# Binding an HMA domain around an exposed phenylalanine

This site asks a binder to cover an exposed phenylalanine, a neighboring pair of cysteines and a low surface of glycine and alanine, while accommodating the charged side chains at the rim. The target is an HMA domain-containing protein from Betaproteobacteria, possibly one domain of it, and the binder is a helical minibinder of 71 residues.

Target sequence: MKKLNTLLASVTLAAFFTAPAFAAPKTIQIGLDGLVCAFCAQGVEKKMKSQAATDKVFVSMEKKVAVVALKDGQDIADATIKAEITDAGYVVTSIARSEESFDVLTKKIKAGK

Starting binder: SHNNALSRRMRRRLERAYDRALDRKFRRGEAKTFRDMVKPFDRVLERYPDLSEDERDDAYDLAWDMFEARR

The predicted pose of the binder on its target:
Amino acid sequence: MKKLNTLLASVTLAAFFTAPAFAAPKTIQIGLDGLVCAFCAQGVEKKMKSQAATDKVFVSMEKKVAVVALKDGQDIADATIKAEITDAGYVVTSIARSEESFDVLTKKIKAGK
Amino acid sequence: SHNNALSRRMRRRLERAYDRALDRKFRRGEAKTFRDMVKPFDRVLERYPDLSEDERDDAYDLAWDMFEARR
């Protein structure tokens, strides 16, 4: 039965924990199209809040953008973002990750930067 | 924005109108995503132009919840 404890320990140790450190994004900015009413903004917010990695969501109909604050060390795949927004019936025009905080980024958007 | 701003009477009125709109679209196979319901839901809300911001937010949430429950 088992010399396999040594094998399991080896596999765990070799599980590539030395992968290059990637800066975890703090926010995702999502460009949107088809946002022509208040229902649209609320739908994007609901879709993004349904993701486990989401902390906060801000949607601007004027700027046609959503900003997602991510929980520490988490992310949302581009394919997932596109699927959720497409399921609501809207279009993703861009996806950009940033280390900029949610509060700073959303303040810039609200100010019309 | 989910602080029960809608009165019980207004909520029931919206529920009935949303339900009729959903019935029409789903029976015709025309409600695949929430976006397909925006126009009929918007027509319902146009009947109530005097809703406060908080009431309107609750009405939007109700529409989303009813759509998701239906599909």

Every structure here is computed, and every binding outcome is a prediction drawn from those structures, not a measurement.

At the start, binder helices 2 and 3 surround target F39. The beginning of helix 2 hydrogen-bonds to the backbone of target A88 and G89, while acidic residues on helix 3 pair with target K46 and K47. Each mutant is built on the current lead, the best design so far, and compared with it. Mutations always refer to the binder.

## The aromatic residues at binder positions 34 and 64

The first mutant, F34D, puts a carboxylate in place of a ring that rests against target F39. Its predicted binding strength seems level with the starting design, which remains the lead. The mutant cannot be placed reliably on the target, so the tie is weak evidence that a charge is tolerated here.

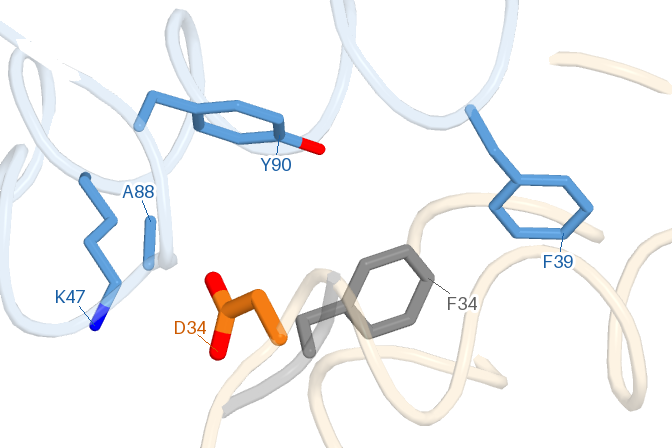
F34D beside target F39, K47, A88 and Y90, with the old side chain in gray, the new one in orange and target residues in blue. These views use one predicted model apiece and draw its polar contacts as dashes; the text goes by what most predictions agree on, which may be fewer bonds.

F34W replaces the same ring, and its contact with target F39, with an indole. The predicted effect on binding is favorable, and this mutant becomes the current lead. Binder W34 hydrogen-bonds to the backbone of target F39 and touches F39, Q42, G43, A88 and Y90. The broad ring probably fills the space over the small glycine and alanine, while its NH supplies a donor that phenylalanine lacks. Binder V38 also gains contact with target C40, although binder D65 and E68 lose their salt bridges to the target lysines.

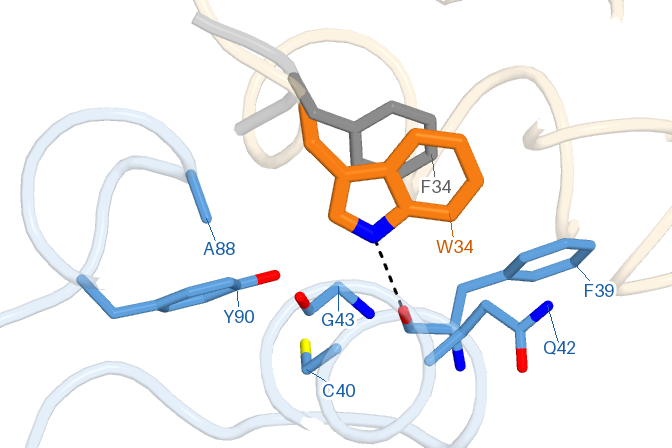
F34W among target F39, C40, Q42, G43, A88 and Y90.

W64Y changes the helix 3 tryptophan that lies across target G43, K46 and K47. Predicted binding is weakened relative to the current lead, and W64 stays. The model gives no dependable arrangement for the complex. One possibility is that the smaller ring covers less of the glycine and the lysines' hydrocarbon stems.

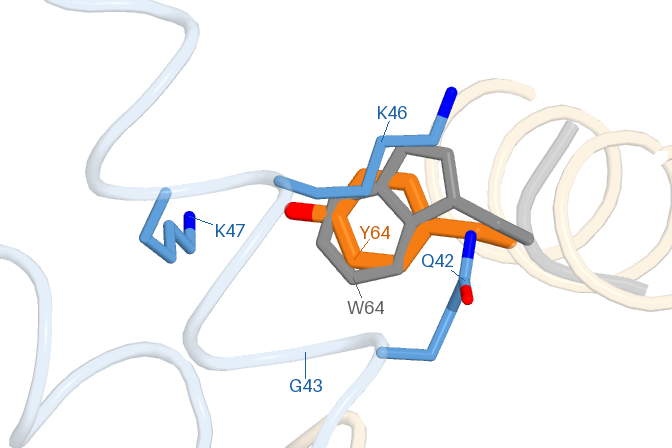
W64Y with target Q42, G43, K46 and K47.

W34L substitutes a branched aliphatic group for the indole that bonds to the target F39 backbone and reaches A88 and Y90. The prediction amounts to a setback, so W34 is kept. The docking is uncertain, but leucine has neither a flat face nor a side-chain donor, which suggests that hydrophobicity alone cannot replace tryptophan.

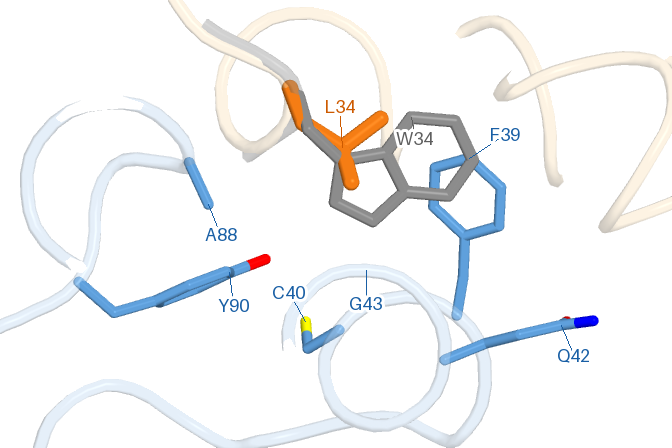
W34L with target F39, C40, Q42, G43, A88 and Y90.

## The charged rim and the surroundings of target F39

The next mutant combines L45F, D61N, W64Q and R71H. In the lead, binder L45 touches target F39, D61 bonds to target Q42 and K46, and W64 covers target G43 and both lysines. Binder R71 pairs with target D87 but sits near the like charge of K47. Modelled binding strength seems about equal to the current lead, which is retained.

The binder shifts on the target. Its N61 and Q64 only graze target K46, H71 makes no lasting contact, and W34 loses its bond to the F39 backbone. In exchange, binder F45 meets target A38, F39 and Q42, and binder D42 bonds to the backbone of target A38 and F39. Gains and losses may cancel.

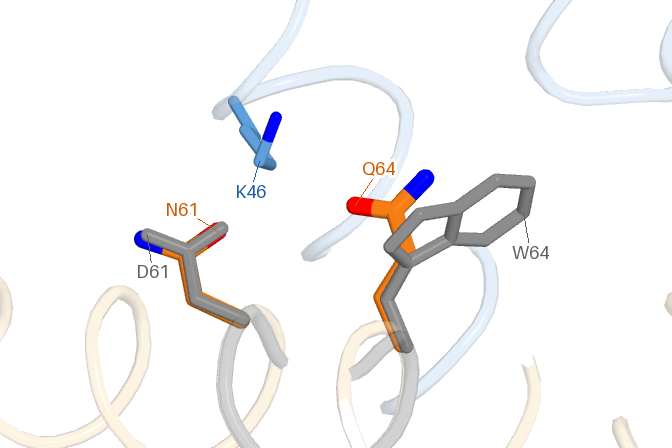
W64Q and D61N near target K46, with the old binder laid onto the new pose.

F26E and V38A come together. Binder F26, on helix 1, has no persistent target contact, whereas V38 touches target C37, F39 and C40. The pair is predicted to favor binding, and both mutations are carried forward. E26 stays off the interface, A38 retains target F39 and C40, and binder W34 gains a backbone hydrogen bond to target A88. A smaller residue at 38 may let helix 2 settle closer, though the two mutations cannot be separated.

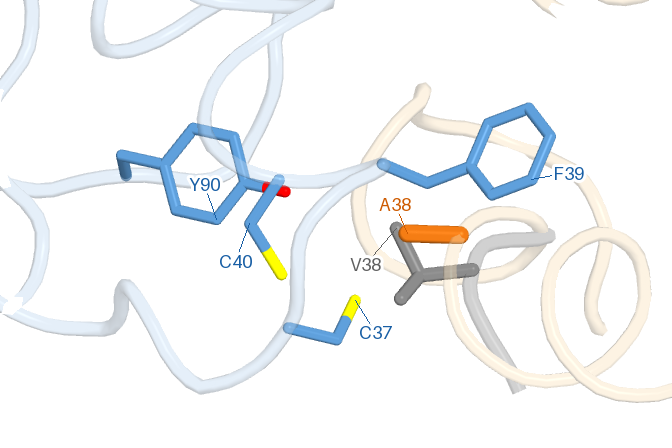
V38A against target C37, F39, C40 and Y90.

F41W and A63L enlarge two binder residues that both contact target F39. Computed binding is greatly weakened, and neither is kept. No trustworthy complex emerges. Crowding of the space that receives the target's ring is plausible, and either mutation could be responsible.

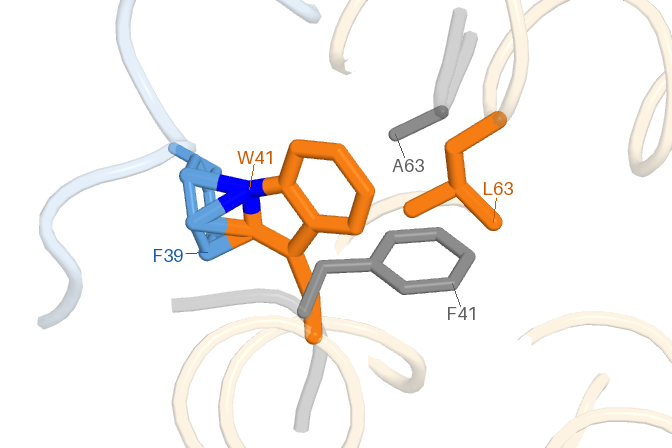
F41W and A63L around target F39.

N4H changes a binder loop residue with no regular target contact, and K39R changes a binder lysine that just brushes target C37. Together they are predicted to be a neutral change, and the lead stands. H4 remains uninvolved and R39 is equally marginal, consistent with an interface that has hardly changed.

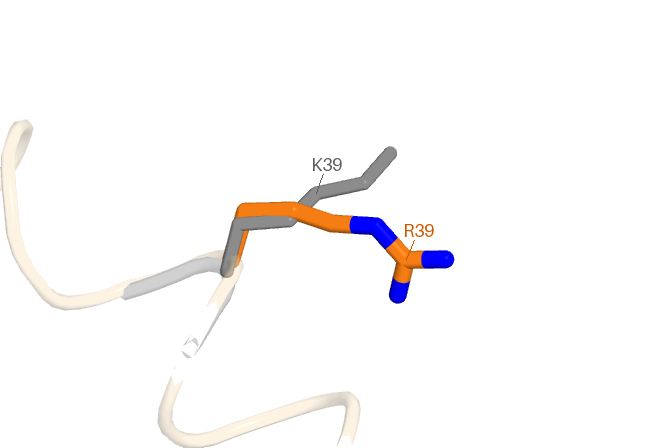
K39R, with no target residue close enough to be drawn.

Another mutant carries A38F, F41L, L45V and R71N. Binder A38, F41 and L45 all touch target F39, with A38 also meeting C40, while R71 lies between target D87 and K47. Predicted binding strength seems far lower than for the current lead, and the set is dropped. The model cannot settle on a placement. A ring at 38 may be too bulky, but the lost ring at 41 and the lost salt bridge are also candidates.

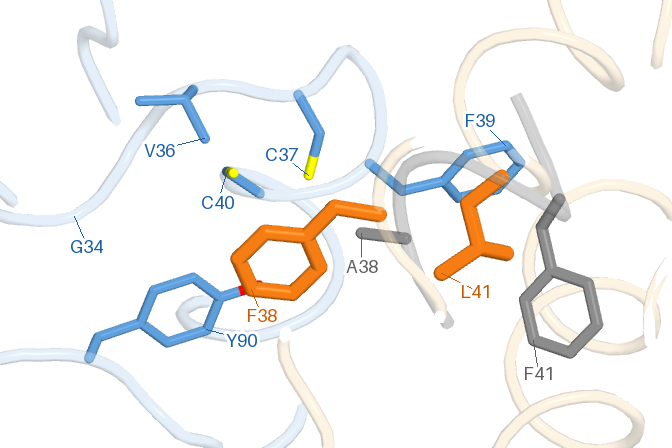
A38F and F41L with target G34, V36, C37, F39, C40 and Y90.

D42A, L45M, Y60S and A63G alter four binder neighbors of target F39, of which Y60 also touches and hydrogen-bonds to target Q42. The computed effect on binding is roughly neutral, so the lead is unchanged. Binder A42 and M45 still touch F39, S60 keeps only a backbone hydrogen bond with Q42, and G63 loses contact. Binder R35 newly reaches target G34. This side of the interface appears to tolerate some trimming, at least in this combination.

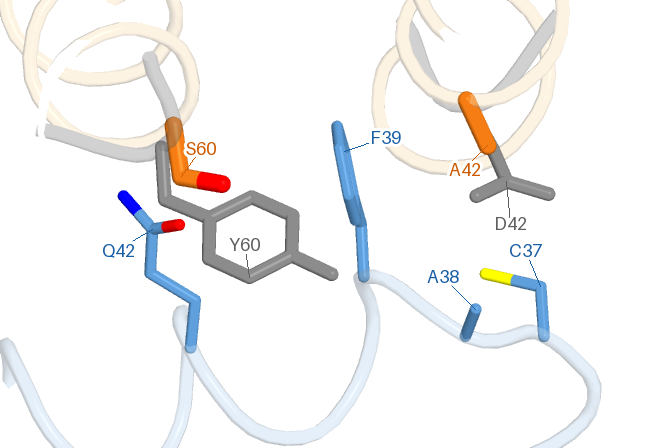
Y60S and D42A near target C37, A38, F39 and Q42.

W34F, A38H, Y60R and W64H span both contacting helices. In the lead, binder W34 bonds to target F39 and A88, A38 meets target F39 and C40, Y60 meets F39 and Q42, and W64 covers G43 and the lysines. Predicted binding is sharply weakened, and all four are discarded. With no credible docking, the cause is unresolved: the mutant removes both tryptophans, enlarges position 38 and adds positive charge near the target's lysines.

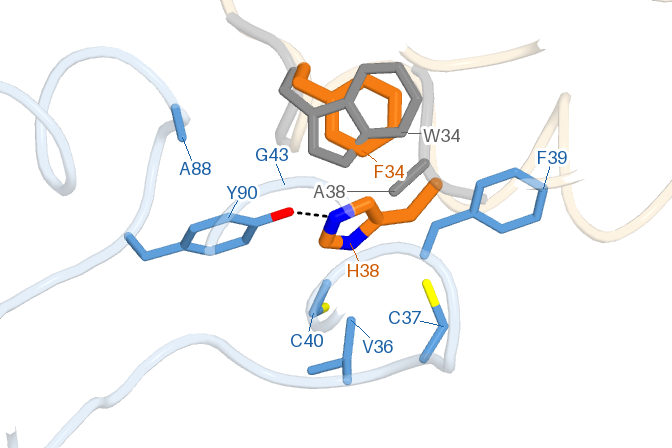
W34F and A38H with target V36, C37, F39, C40, G43, A88 and Y90.

L45A shortens a binder leucine that leans on target F39. The result is a predicted improvement and becomes the current lead. Alanine still touches F39, while binder K39 now contacts target V36 and C37, and binder D42 reaches C37. Removing bulk probably lets helix 2 approach the cysteine loop. Larger residues at 45 appear in level mutants, but only alongside other changes that could make room.

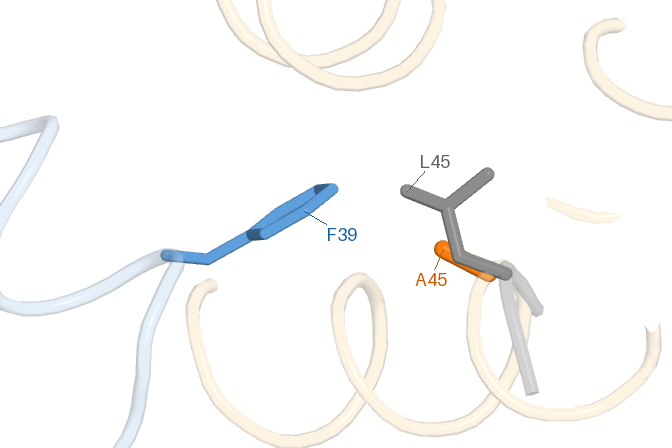
L45A next to target F39.

## The outer binder surface and the target helix

N3Y, N4H and L22R change binder residues with no stable target contact, and the accompanying K39R changes one that now touches target V36 and C37. The predicted effect is favorable for binding, and all four enter the lead. R39 touches target C37 and the others remain off the interface, so contacts do not explain the gain. N4H and K39R were neutral together on an earlier lead, which points to the other two mutations or to the changed background.

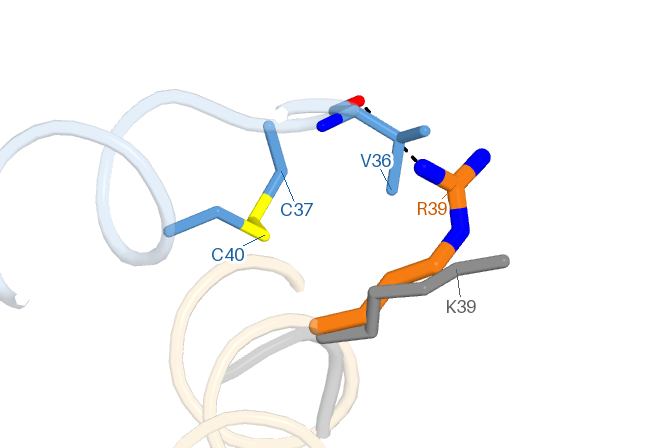
K39R near target V36, C37 and C40.

A59I and Y60N sit side by side on helix 3. Binder A59 only skims target F39, while Y60 now lies along target F39, Q42 and K46 and bonds to the backbone of Q42 and G43. Modelled binding is much weakened, and the lead is kept. The complex is too uncertain to read. Since a mutant with serine at 60 held level, ring loss may not be the whole cause, and the bulkier I59 may contribute.

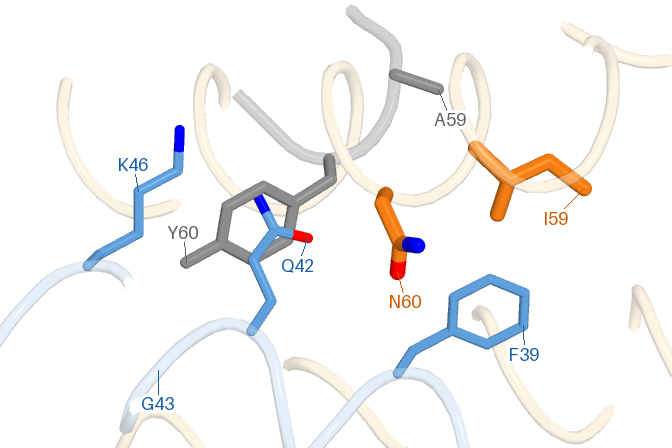
Y60N and A59I with target F39, Q42, G43 and K46.

W34L is now paired with D42M. Binder W34 bonds to target F39 and A88 and also touches G43 and Y90, while binder D42 touches target C37 and F39. The pair is a large predicted setback and is not kept. M42 preserves the aspartate's contacts, but L34 touches only target G43, K47 and A88, without the hydrogen bonds. Binder W64 moves onto target F39, and binder A45 loses it. Given the earlier result for W34L alone, losing the indole is the likelier cause.

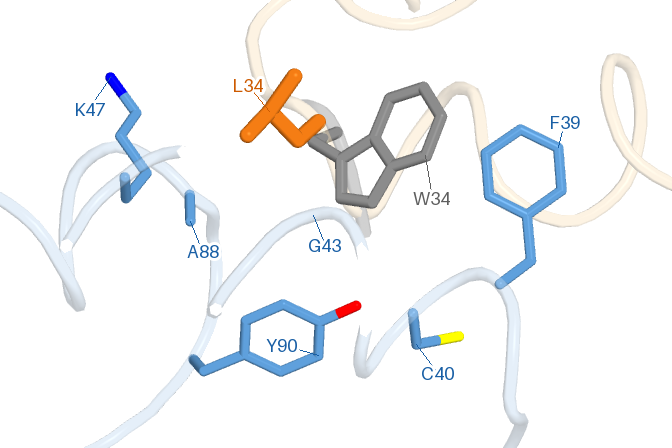
W34L with target F39, C40, G43, K47, A88 and Y90.

A45S adds a hydroxyl to a binder residue touching target F39, and Y60F removes one from the ring that lies along target F39, Q42 and K46. Predicted binding strength seems higher than for the current lead, and both are adopted. S45 keeps its contact, and F60 touches target F39, Q42, G43 and K46 without the tyrosine's hydrogen bonds. Binder D42 gains a bond to the target A38 backbone. The tyrosine hydroxyl thus looks dispensable, though neither mutation can take sole credit.

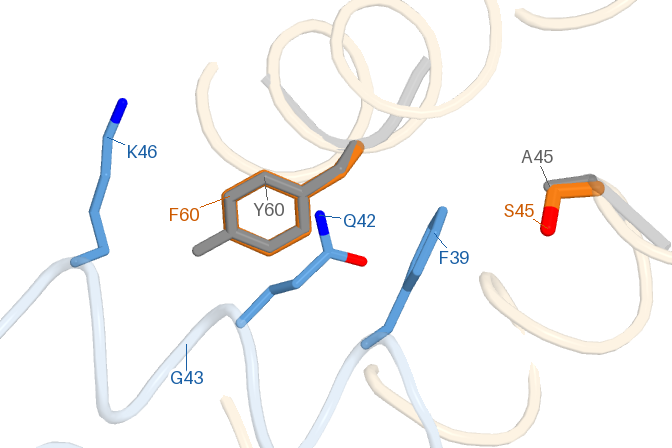
Y60F and A45S with target F39, Q42, G43 and K46.

## The assembled interface

That mutant is the best design overall. It is predicted to bind far better than the start, and its interface is modelled with confidence. It differs from the start by N3Y, N4H, L22R, F26E, F34W, V38A, K39R, L45S and Y60F.

Final binder: SHYHALSRRMRRRLERAYDRARDRKERRGEAKTWRDMARPFDRVSERYPDLSEDERDDAFDLAWDMFEARR

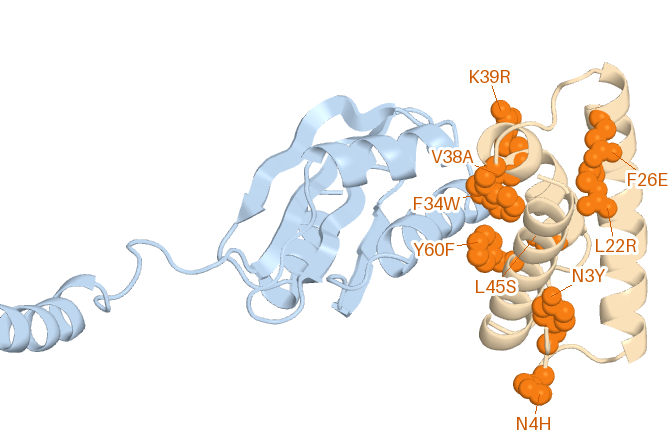
The whole final complex, with the target in pale blue, the binder in pale orange and side chains that differ from the start as orange spheres.

The predictions favor a binder that encloses target F39 without crowding it, here using Y18, W34, A38, F41, D42, S45, F60 and A63. The clearest preference is for tryptophan at binder position 34, bonding to the target F39 backbone and reaching G43, A88 and Y90. Next to it, binder R35 holds the target A88–G89 backbone.

Small side chains are favored at binder positions 38 and 45, with the firmer evidence at 45. The best design covers the target helix with phenylalanine at 60 and tryptophan at 64. Its D61 and R71 pair with target K46 and D87, although the rim salt bridges appear less decisive than the fit around F39.

The predictions argue against leucine at binder position 34 and tyrosine at 64. Added bulk at 38, 41, 59 or 63 is also best avoided, with the caveat that each was tried only alongside other mutations.